# Nanobody substitutions at the interface with a Neisseria meningitidis phage associated protein

The target was a phage associated protein from Neisseria meningitidis.

Target sequence: MTTPTPKPENPNRYRARDLSCTEFTQHLNFHLGNAFKYIWRYKEKGGREDLEKALWHLRRQRDDAPKFKKLKNKLYFKLSEKLDACGFDTDTKQLLAAILYAATE

Starting nanobody (the binder), numbered sequentially like the target: EVQLVESGGGLVQTGGSLRLSCTASGSTFFFLRMGWYRQVPGTQYELVAGIDFLGDTNYEDSVKGRFTISRDNAKNTLYLQMNSLKPEDTGMYYCAGKLPSRRSYSWGQGTQVTVSS

The predicted pose of the binder on its target:
Amino acid sequence: MTTPTPKPENPNRYRARDLSCTEFTQHLNFHLGNAFKYIWRYKEKGGREDLEKALWHLRRQRDDAPKFKKLKNKLYFKLSEKLDACGFDTDTKQLLAAILYAATE
Amino acid sequence: EVQLVESGGGLVQTGGSLRLSCTASGSTFFFLRMGWYRQVPGTQYELVAGIDFLGDTNYEDSVKGRFTISRDNAKNTLYLQMNSLKPEDTGMYYCAGKLPSRRSYSWGQGTQVTVSS
Repeated sequence: MTTPTPKPENPNRYRARDLSCTEFTQHLNFHLGNAFKYIWRYKEKGGREDLEKALWHLRRQRDDAPKFKKLKNKLYFKLSEKLDACGFDTDTKQLLAAILYAATE
Repeated sequence: EVQLVESGGGLVQTGGSLRLSCTASGSTFFFLRMGWYRQVPGTQYELVAGIDFLGDTNYEDSVKGRFTISRDNAKNTLYLQMNSLKPEDTGMYYCAGKLPSRRSYSWGQGTQVTVSS
């Protein structure tokens, strides 16, 4: 009779903690950062309401067209790698990646 | 991956109207770039109308003023209101959508629109 081998748990795999999200949002402007945060947390917190808040911020970013420090390519690739390691489902990861890309433009 | 299901096609006389619907699965609908494409038999697919997640629209020249694309995020549904239909509008109409970071669209099964004289 074999005992199950304990799998290493990655406690950061399903992170929705503000500190982990801050590793990304500290590099984003107000609207892109808030949109990122609401998408980051929506499955654990606000659900559809958080997605609506994210959409509101993205509309404001387009309409207000604020000047902001663009995310440089080297940092974009580093953050993209980190995002891939966070363990989000495919759809959520794609939305967060789209915000990082928008920040480069 | 988003799944898309179209409905609302049918037979209509010249000058008539139809409304096509496309229901999407999942909560990512809010952020899809979406559009309606059509294929007349023996031709390539052509974009009829597009709408992005911010609500900005674009139309193929031959349908401007007659067709209206819209979305209802609460119902996860994309619409195409087709007015003043002409026989040349006959074709298979497809809903397509993608998230901004993806390269390829997901496509529905299509719905037939037939406009008789």

All structures and effects on binding were derived from computational predictions, and none was measured.

## Trial 1: G26S + F30Y + R33N

In the binder's CDR1, F30 packed against target R48, L51 and E52, while G26 and R33 made no steady contact. The triple variant was predicted to associate more readily than the starting design and became the current lead.

S26 hydrogen-bonded to target D91, Y30 extended its packing to target L55, and N33 made no steady contact. Elsewhere, binder D52 gained a salt bridge with target R62. The added contacts may explain the gain, but the individual contributions were not separated.

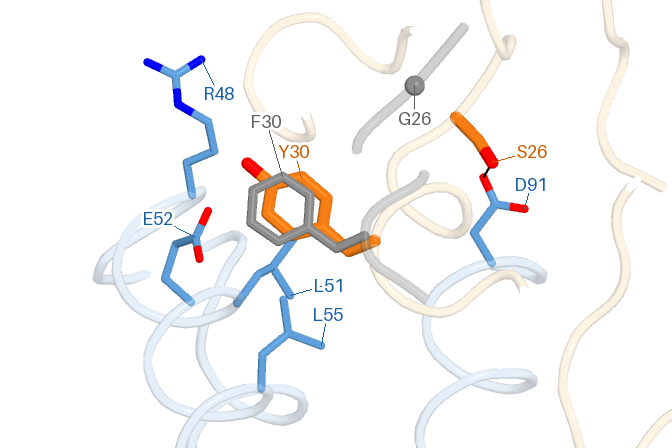
F30Y and G26S with target R48, L51, E52, L55 and D91 (old side chains gray, new ones orange, target residues blue). Here and below, any dashes link polar atoms that lie close in one sampled model; the description keeps to bonds found in a majority of the models.

## Trial 2: S26G

Binder S26 hydrogen-bonded to target D91. Carrying S26G, the binder was predicted to bind less well than the current lead, which was kept.

Glycine only grazed D91. Neighboring S27 gained hydrogen bonds to target Y42 and D91, but these apparently did not make up for the lost serine hydroxyl.

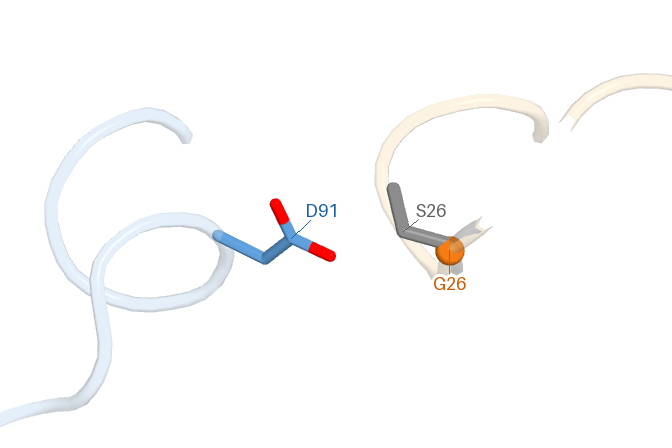
S26G beside target D91.

## Trial 3: F31R + F53S + L54P

Binder F31 lay against target I39, L51, A54, L55, L58 and L95. In CDR2, F53 touched target L55 and L58, and L54 touched L58, R59 and R62. The substitutions were predicted to weaken binding greatly and were discarded.

No reliable complex emerged. A charge in a nonpolar patch, a lost aromatic ring and a proline-constrained backbone could each have contributed.

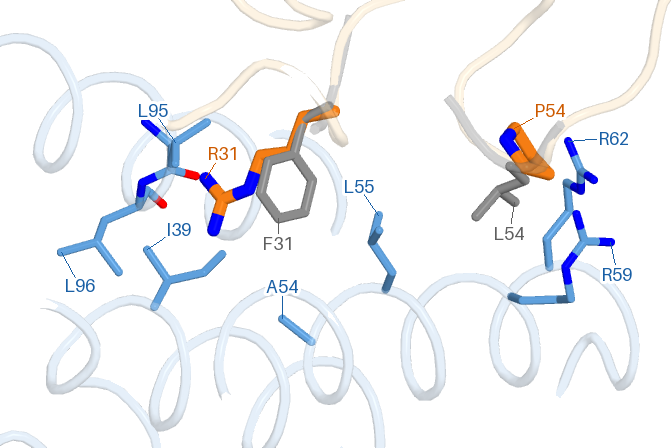
F31R and L54P, overlaid on the earlier pose, with target I39, A54, L55, R59, R62, L95 and L96.

## Trial 4: L54N

Besides packing against target L58, R59 and R62, binder L54 made a backbone hydrogen bond to R59. The L54N variant was predicted to associate far less readily than the current lead and was dropped.

Its placement on the target was uncertain. Asparagine resembles leucine in size but is polar, so the position probably needed nonpolar contact with L58 and the aliphatic parts of the arginines.

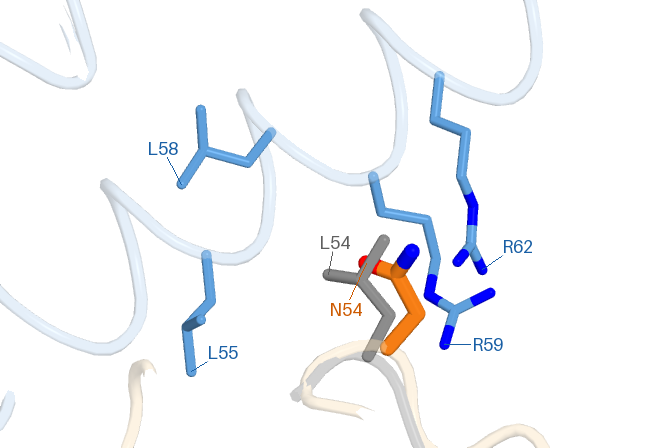
L54N, superimposed on the earlier pose, with target L55, L58, R59 and R62.

## Trial 5: Y105P

Y105, in the binder's CDR3, had no steady contact with the target. With Y105P, predicted binding was essentially unchanged, and the current lead stood.

Proline also stayed clear of the target, consistent with a position outside the interface.

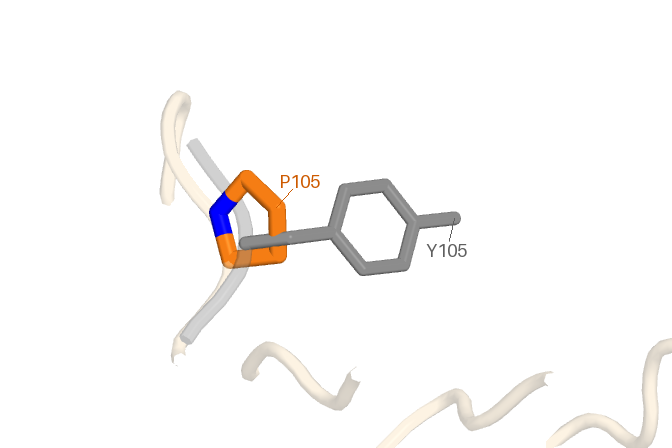
Y105P, with no target residue near enough to be drawn.

## Trial 6: Y30E

Binder Y30 packed against target R48, L51, E52 and L55. Y30E was predicted to weaken binding sharply and was not retained.

Glutamate formed a salt bridge with R48 and still touched both leucines, but sat close to the like charge of E52. Binder S26 lost its hydrogen bond and binder D52 its salt bridge. Repulsion and the missing ring probably outweighed the new ion pair.

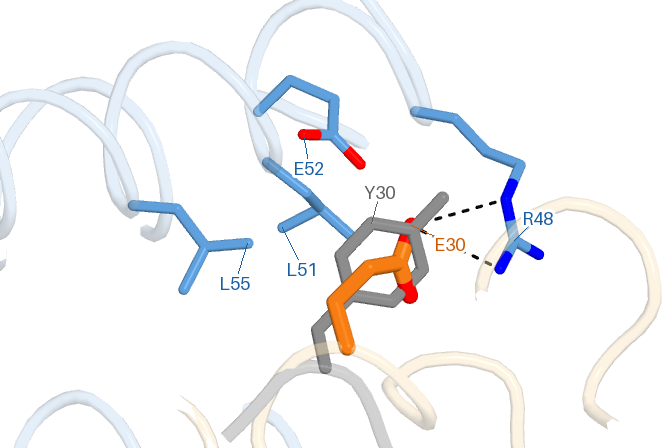
Y30E among target R48, L51, E52 and L55.

## Trial 7: Y30I + L99V + S101I

This trial replaced binder Y30 along with two CDR3 residues, L99 and S101, which touched target Q94 and Y101, respectively. The variant was predicted to associate less readily than the current lead and was set aside.

I30 no longer reached target R48, V99 shifted to target L95, and I101 touched target A98 and Y101. Binder D52 lost its salt bridge. Reduced coverage at position 30 was a plausible cause, although it was not isolated.

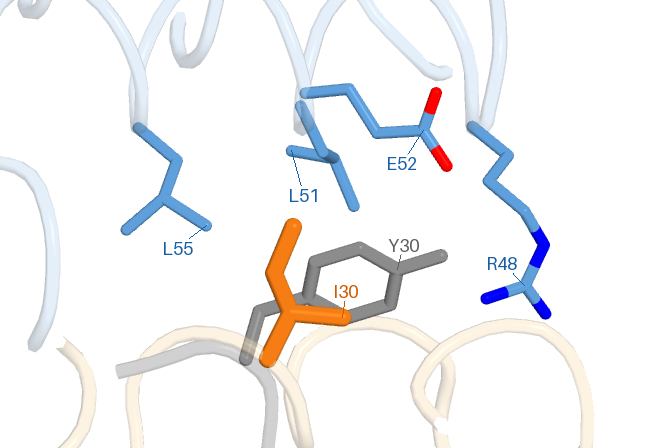
Y30I with target R48, L51, E52 and L55.

## Trial 8: S26D + T28A + Y30W

Binder S26 hydrogen-bonded to target D91, T28 packed against D91 and L95, and Y30 covered R48, L51, E52 and L55. Carrying these substitutions, the binder was impaired in predicted binding, so the current lead remained.

W30 kept the tyrosine's partners, whereas D26 placed a negative charge beside D91 and A28 made only marginal contact there. The changes around D91 seemed the likelier source of the loss.

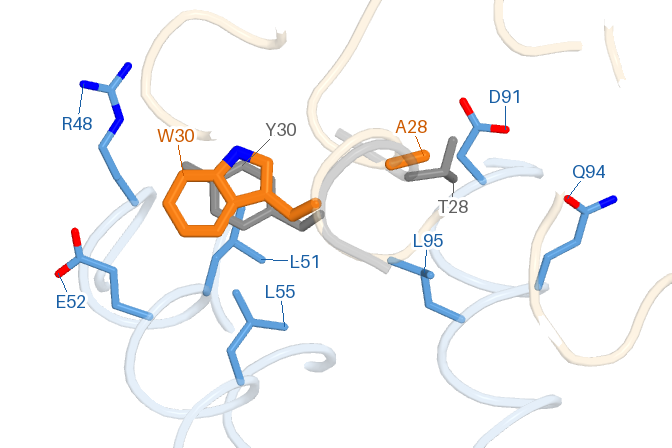
Y30W and T28A with target R48, L51, E52, L55, D91, Q94 and L95.

## Trial 9: S26G + Y30F + P100F

Binder S26 and Y30 held the contacts just described, while P100 in CDR3 had no steady partner. The combination was predicted to leave binding about the same and was not adopted.

G26 scarcely met target D91, though binder S27 formed hydrogen bonds nearby. F30 lost target L55, and F100 reached target L58 and A98. Because S26G alone had been unfavorable, the new CDR3 packing may have offset losses in CDR1.

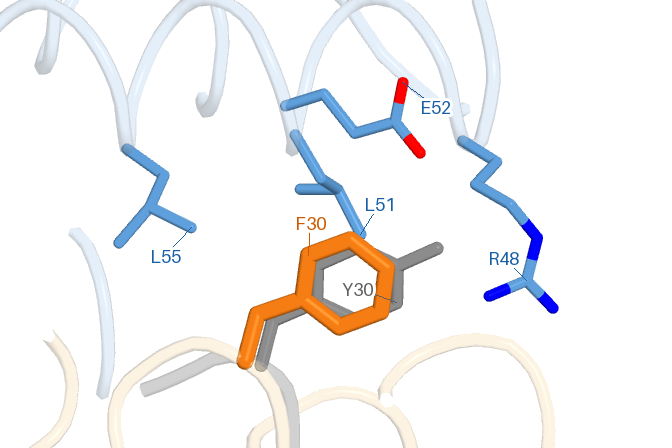
Y30F with target R48, L51, E52 and L55.

## Trial 10: Y30N

The ring of binder Y30 spanned target R48, L51, E52 and L55. The Y30N variant was predicted to associate much less readily than the current lead and was rejected.

No dependable binding arrangement was found. A short, polar amide probably could not cover the two leucines as the ring had.

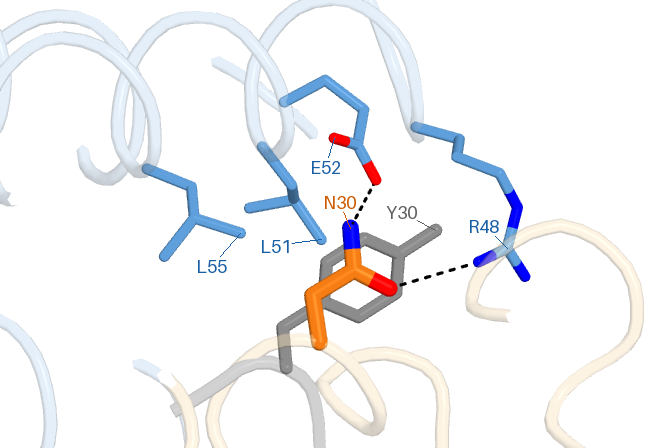
Y30N near target R48, L51, E52 and L55.

## Trial 11: F31V

Binder F31 occupied the nonpolar patch formed by target I39, L51, A54, L55, L58 and L95. Carrying F31V, the binder was severely impaired in predicted binding, and the current lead was kept.

Valine touched only target L95 and A98. Although hydrophobic, it was apparently too short to fill the site.

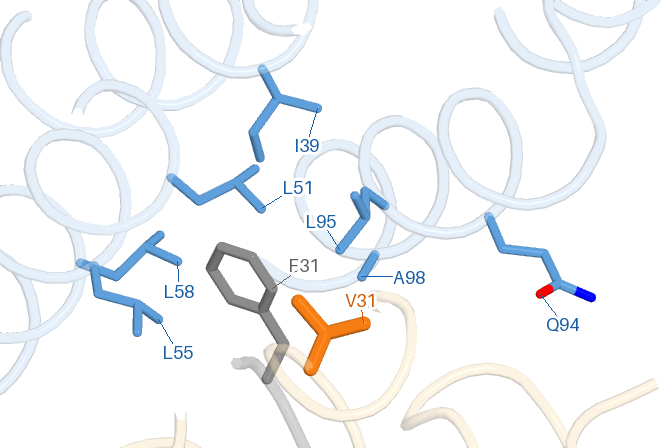
F31V with target I39, L51, L55, L58, Q94, L95 and A98.

## Trial 12: Y30H

Binder Y30 rested on target L51 and L55 and the flanking R48 and E52. Y30H was predicted to weaken binding substantially and was discarded.

Histidine kept L51, E52 and L55 but lost R48, and binder S26 and T28 lost their contacts with target D91. A smaller, more polar ring appeared to be a poor replacement on this partly hydrophobic surface.

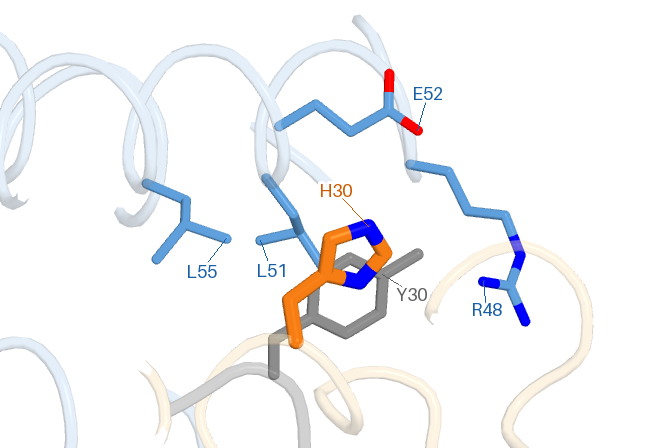
Y30H against target R48, L51, E52 and L55.

## Trial 13: Y30W

Binder Y30, in contact with target R48, L51, E52 and L55, was changed to tryptophan alone. The variant was predicted to associate more readily and became the current lead.

W30 touched the same residues, and binder T28 lost its packing on target D91 and L95, so the contacts alone did not explain the gain. The broader indole may have covered the surface more fully. The result also pointed to S26D, T28A or both as the liability in trial 8.

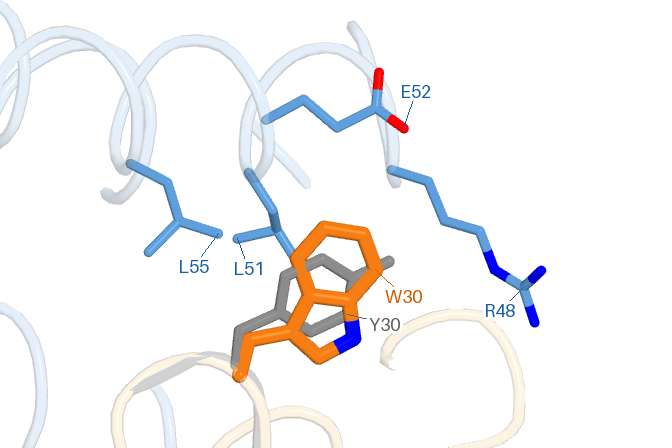
Y30W with target R48, L51, E52 and L55.

## Trial 14: F31Y + D52L + L54Y

Binder F31 filled the nonpolar patch, D52 formed a salt bridge with target R62, and L54 packed against R59 and R62. With these substitutions, predicted binding fell far below that of the current lead, which was retained.

The variant could not be placed reliably. A buried hydroxyl at 31, the lost salt bridge and extra bulk at 54 were all possible causes.

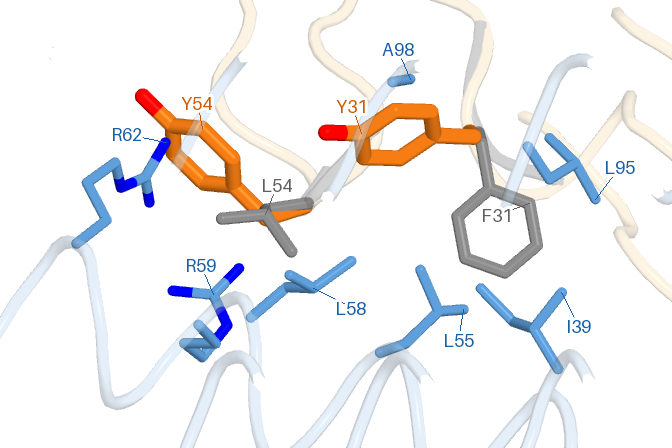
F31Y and L54Y, laid over the earlier pose, with target I39, L55, L58, R59, R62, L95 and A98.

## Trial 15: P100F

Binder P100 made no steady contact with the target. P100F was predicted to strengthen binding and was carried forward in the current lead.

Phenylalanine packed against target L58, A98, I99 and A102. Binder L99 also reached A98, and T28 regained target D91 and L95. The ring probably helped by covering hydrophobic helical surface that proline had left unused, in line with the compensation suggested in trial 9.

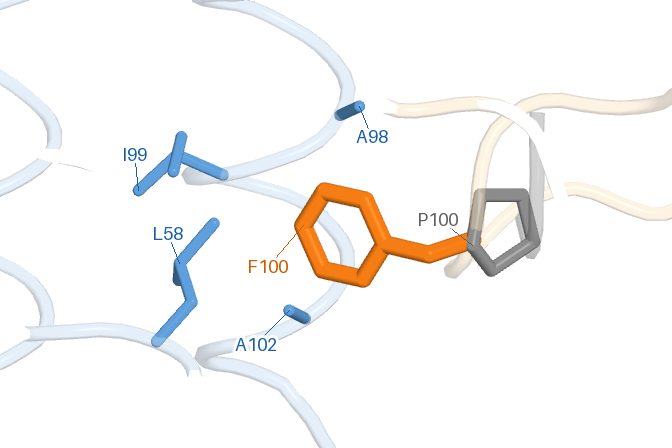
P100F with target L58, A98, I99 and A102.

## Trial 16: F31W

Binder F31 contacted target I39, L51, A54, L55, L58 and L95. The F31W variant was predicted to associate far less readily than the current lead and was dropped.

Tryptophan kept all these partners, but CDR3 lost packing against target A98, Y101 and A102. The larger ring may have disturbed the seating of the binder. Together with F31V, this suggested a site closely matched to phenylalanine.

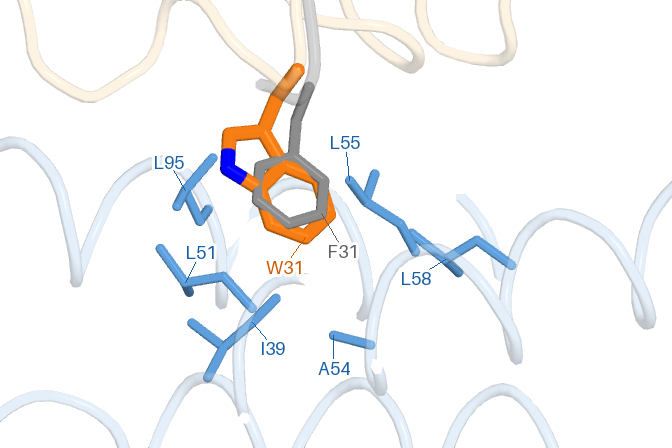
F31W among target I39, L51, A54, L55, L58 and L95.

## Trial 17: L54M

Binder L54 packed against target R59 and R62, with a backbone hydrogen bond to R59. Carrying L54M, the binder was impaired in predicted binding, and the current lead stood.

Methionine kept both arginines and reached target D63, but the backbone bond to R59 now came from binder F53. Binder W30 lost target L55, and F100 lost target A102. Being nonpolar may have made methionine less damaging than asparagine, while its longer, flexible chain fitted less well than leucine.

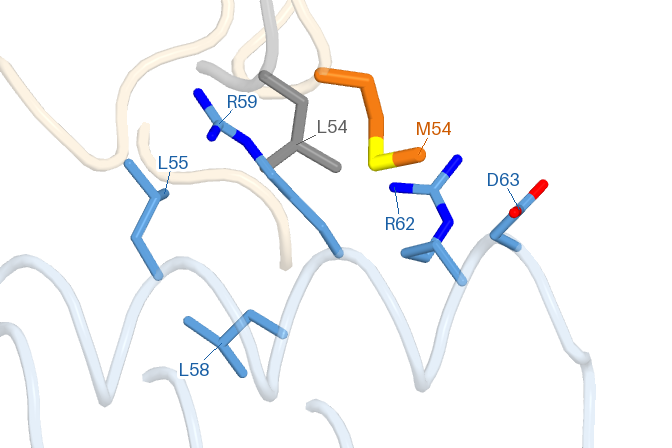
L54M with target L55, L58, R59, R62 and D63.

## Trial 18: F31L + L54Y + F100S

Binder F31 sat in the nonpolar patch, L54 lay against target R59 and R62, and F100 covered L58, A98, I99 and A102. The substitutions were predicted to weaken binding greatly and were not kept.

No well-defined complex was obtained. Removing two aromatic rings while enlarging residue 54 probably disrupted the hydrophobic fit, but no single substitution could be held responsible.

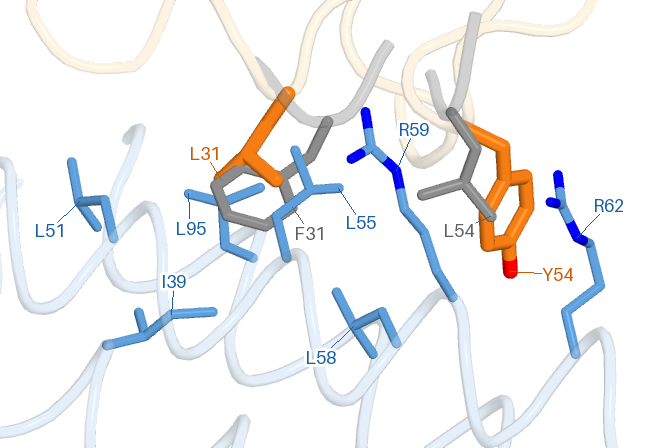
F31L and L54Y with target I39, L51, L55, L58, R59, R62 and L95.

## Final design and target preferences

The best design came from trial 15 and differed from the start by G26S + F30W + R33N + P100F. It was predicted to bind far better than the starting nanobody, with a confidently modelled interface.

Final sequence: EVQLVESGGGLVQTGGSLRLSCTASSSTFWFLNMGWYRQVPGTQYELVAGIDFLGDTNYEDSVKGRFTISRDNAKNTLYLQMNSLKPEDTGMYYCAGKLFSRRSYSWGQGTQVTVSS

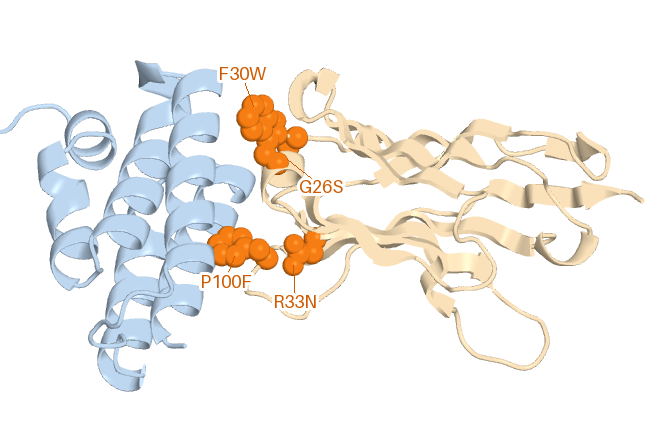
The final complex, with the target pale blue, the binder pale orange and side chains that differ from the start as orange spheres.

The predictions favored aromatic side chains on the target's hydrophobic helical face, sized to each site. Binder position 31 preferred phenylalanine against target I39, L51, A54, L55, L58 and L95, where both valine and tryptophan fared much worse. Position 30 favored a large aromatic ring, ideally tryptophan, across target R48, L51, E52 and L55. Phenylalanine at 100 extended the interface over target L58, A98, I99 and A102.

Around this core, the predictions favored leucine at binder position 54 against target R59 and R62, and serine at 26 for a hydrogen bond to target D91. The final design also kept F53 against target L55 and L58, and salt bridges from binder D52 and D56 to target R62, although none was tested alone.

The predictions argued against small polar or acidic residues at 30, a change of size at 31, asparagine or methionine at 54, glycine at 26 and, less certainly, a negative charge beside target D91.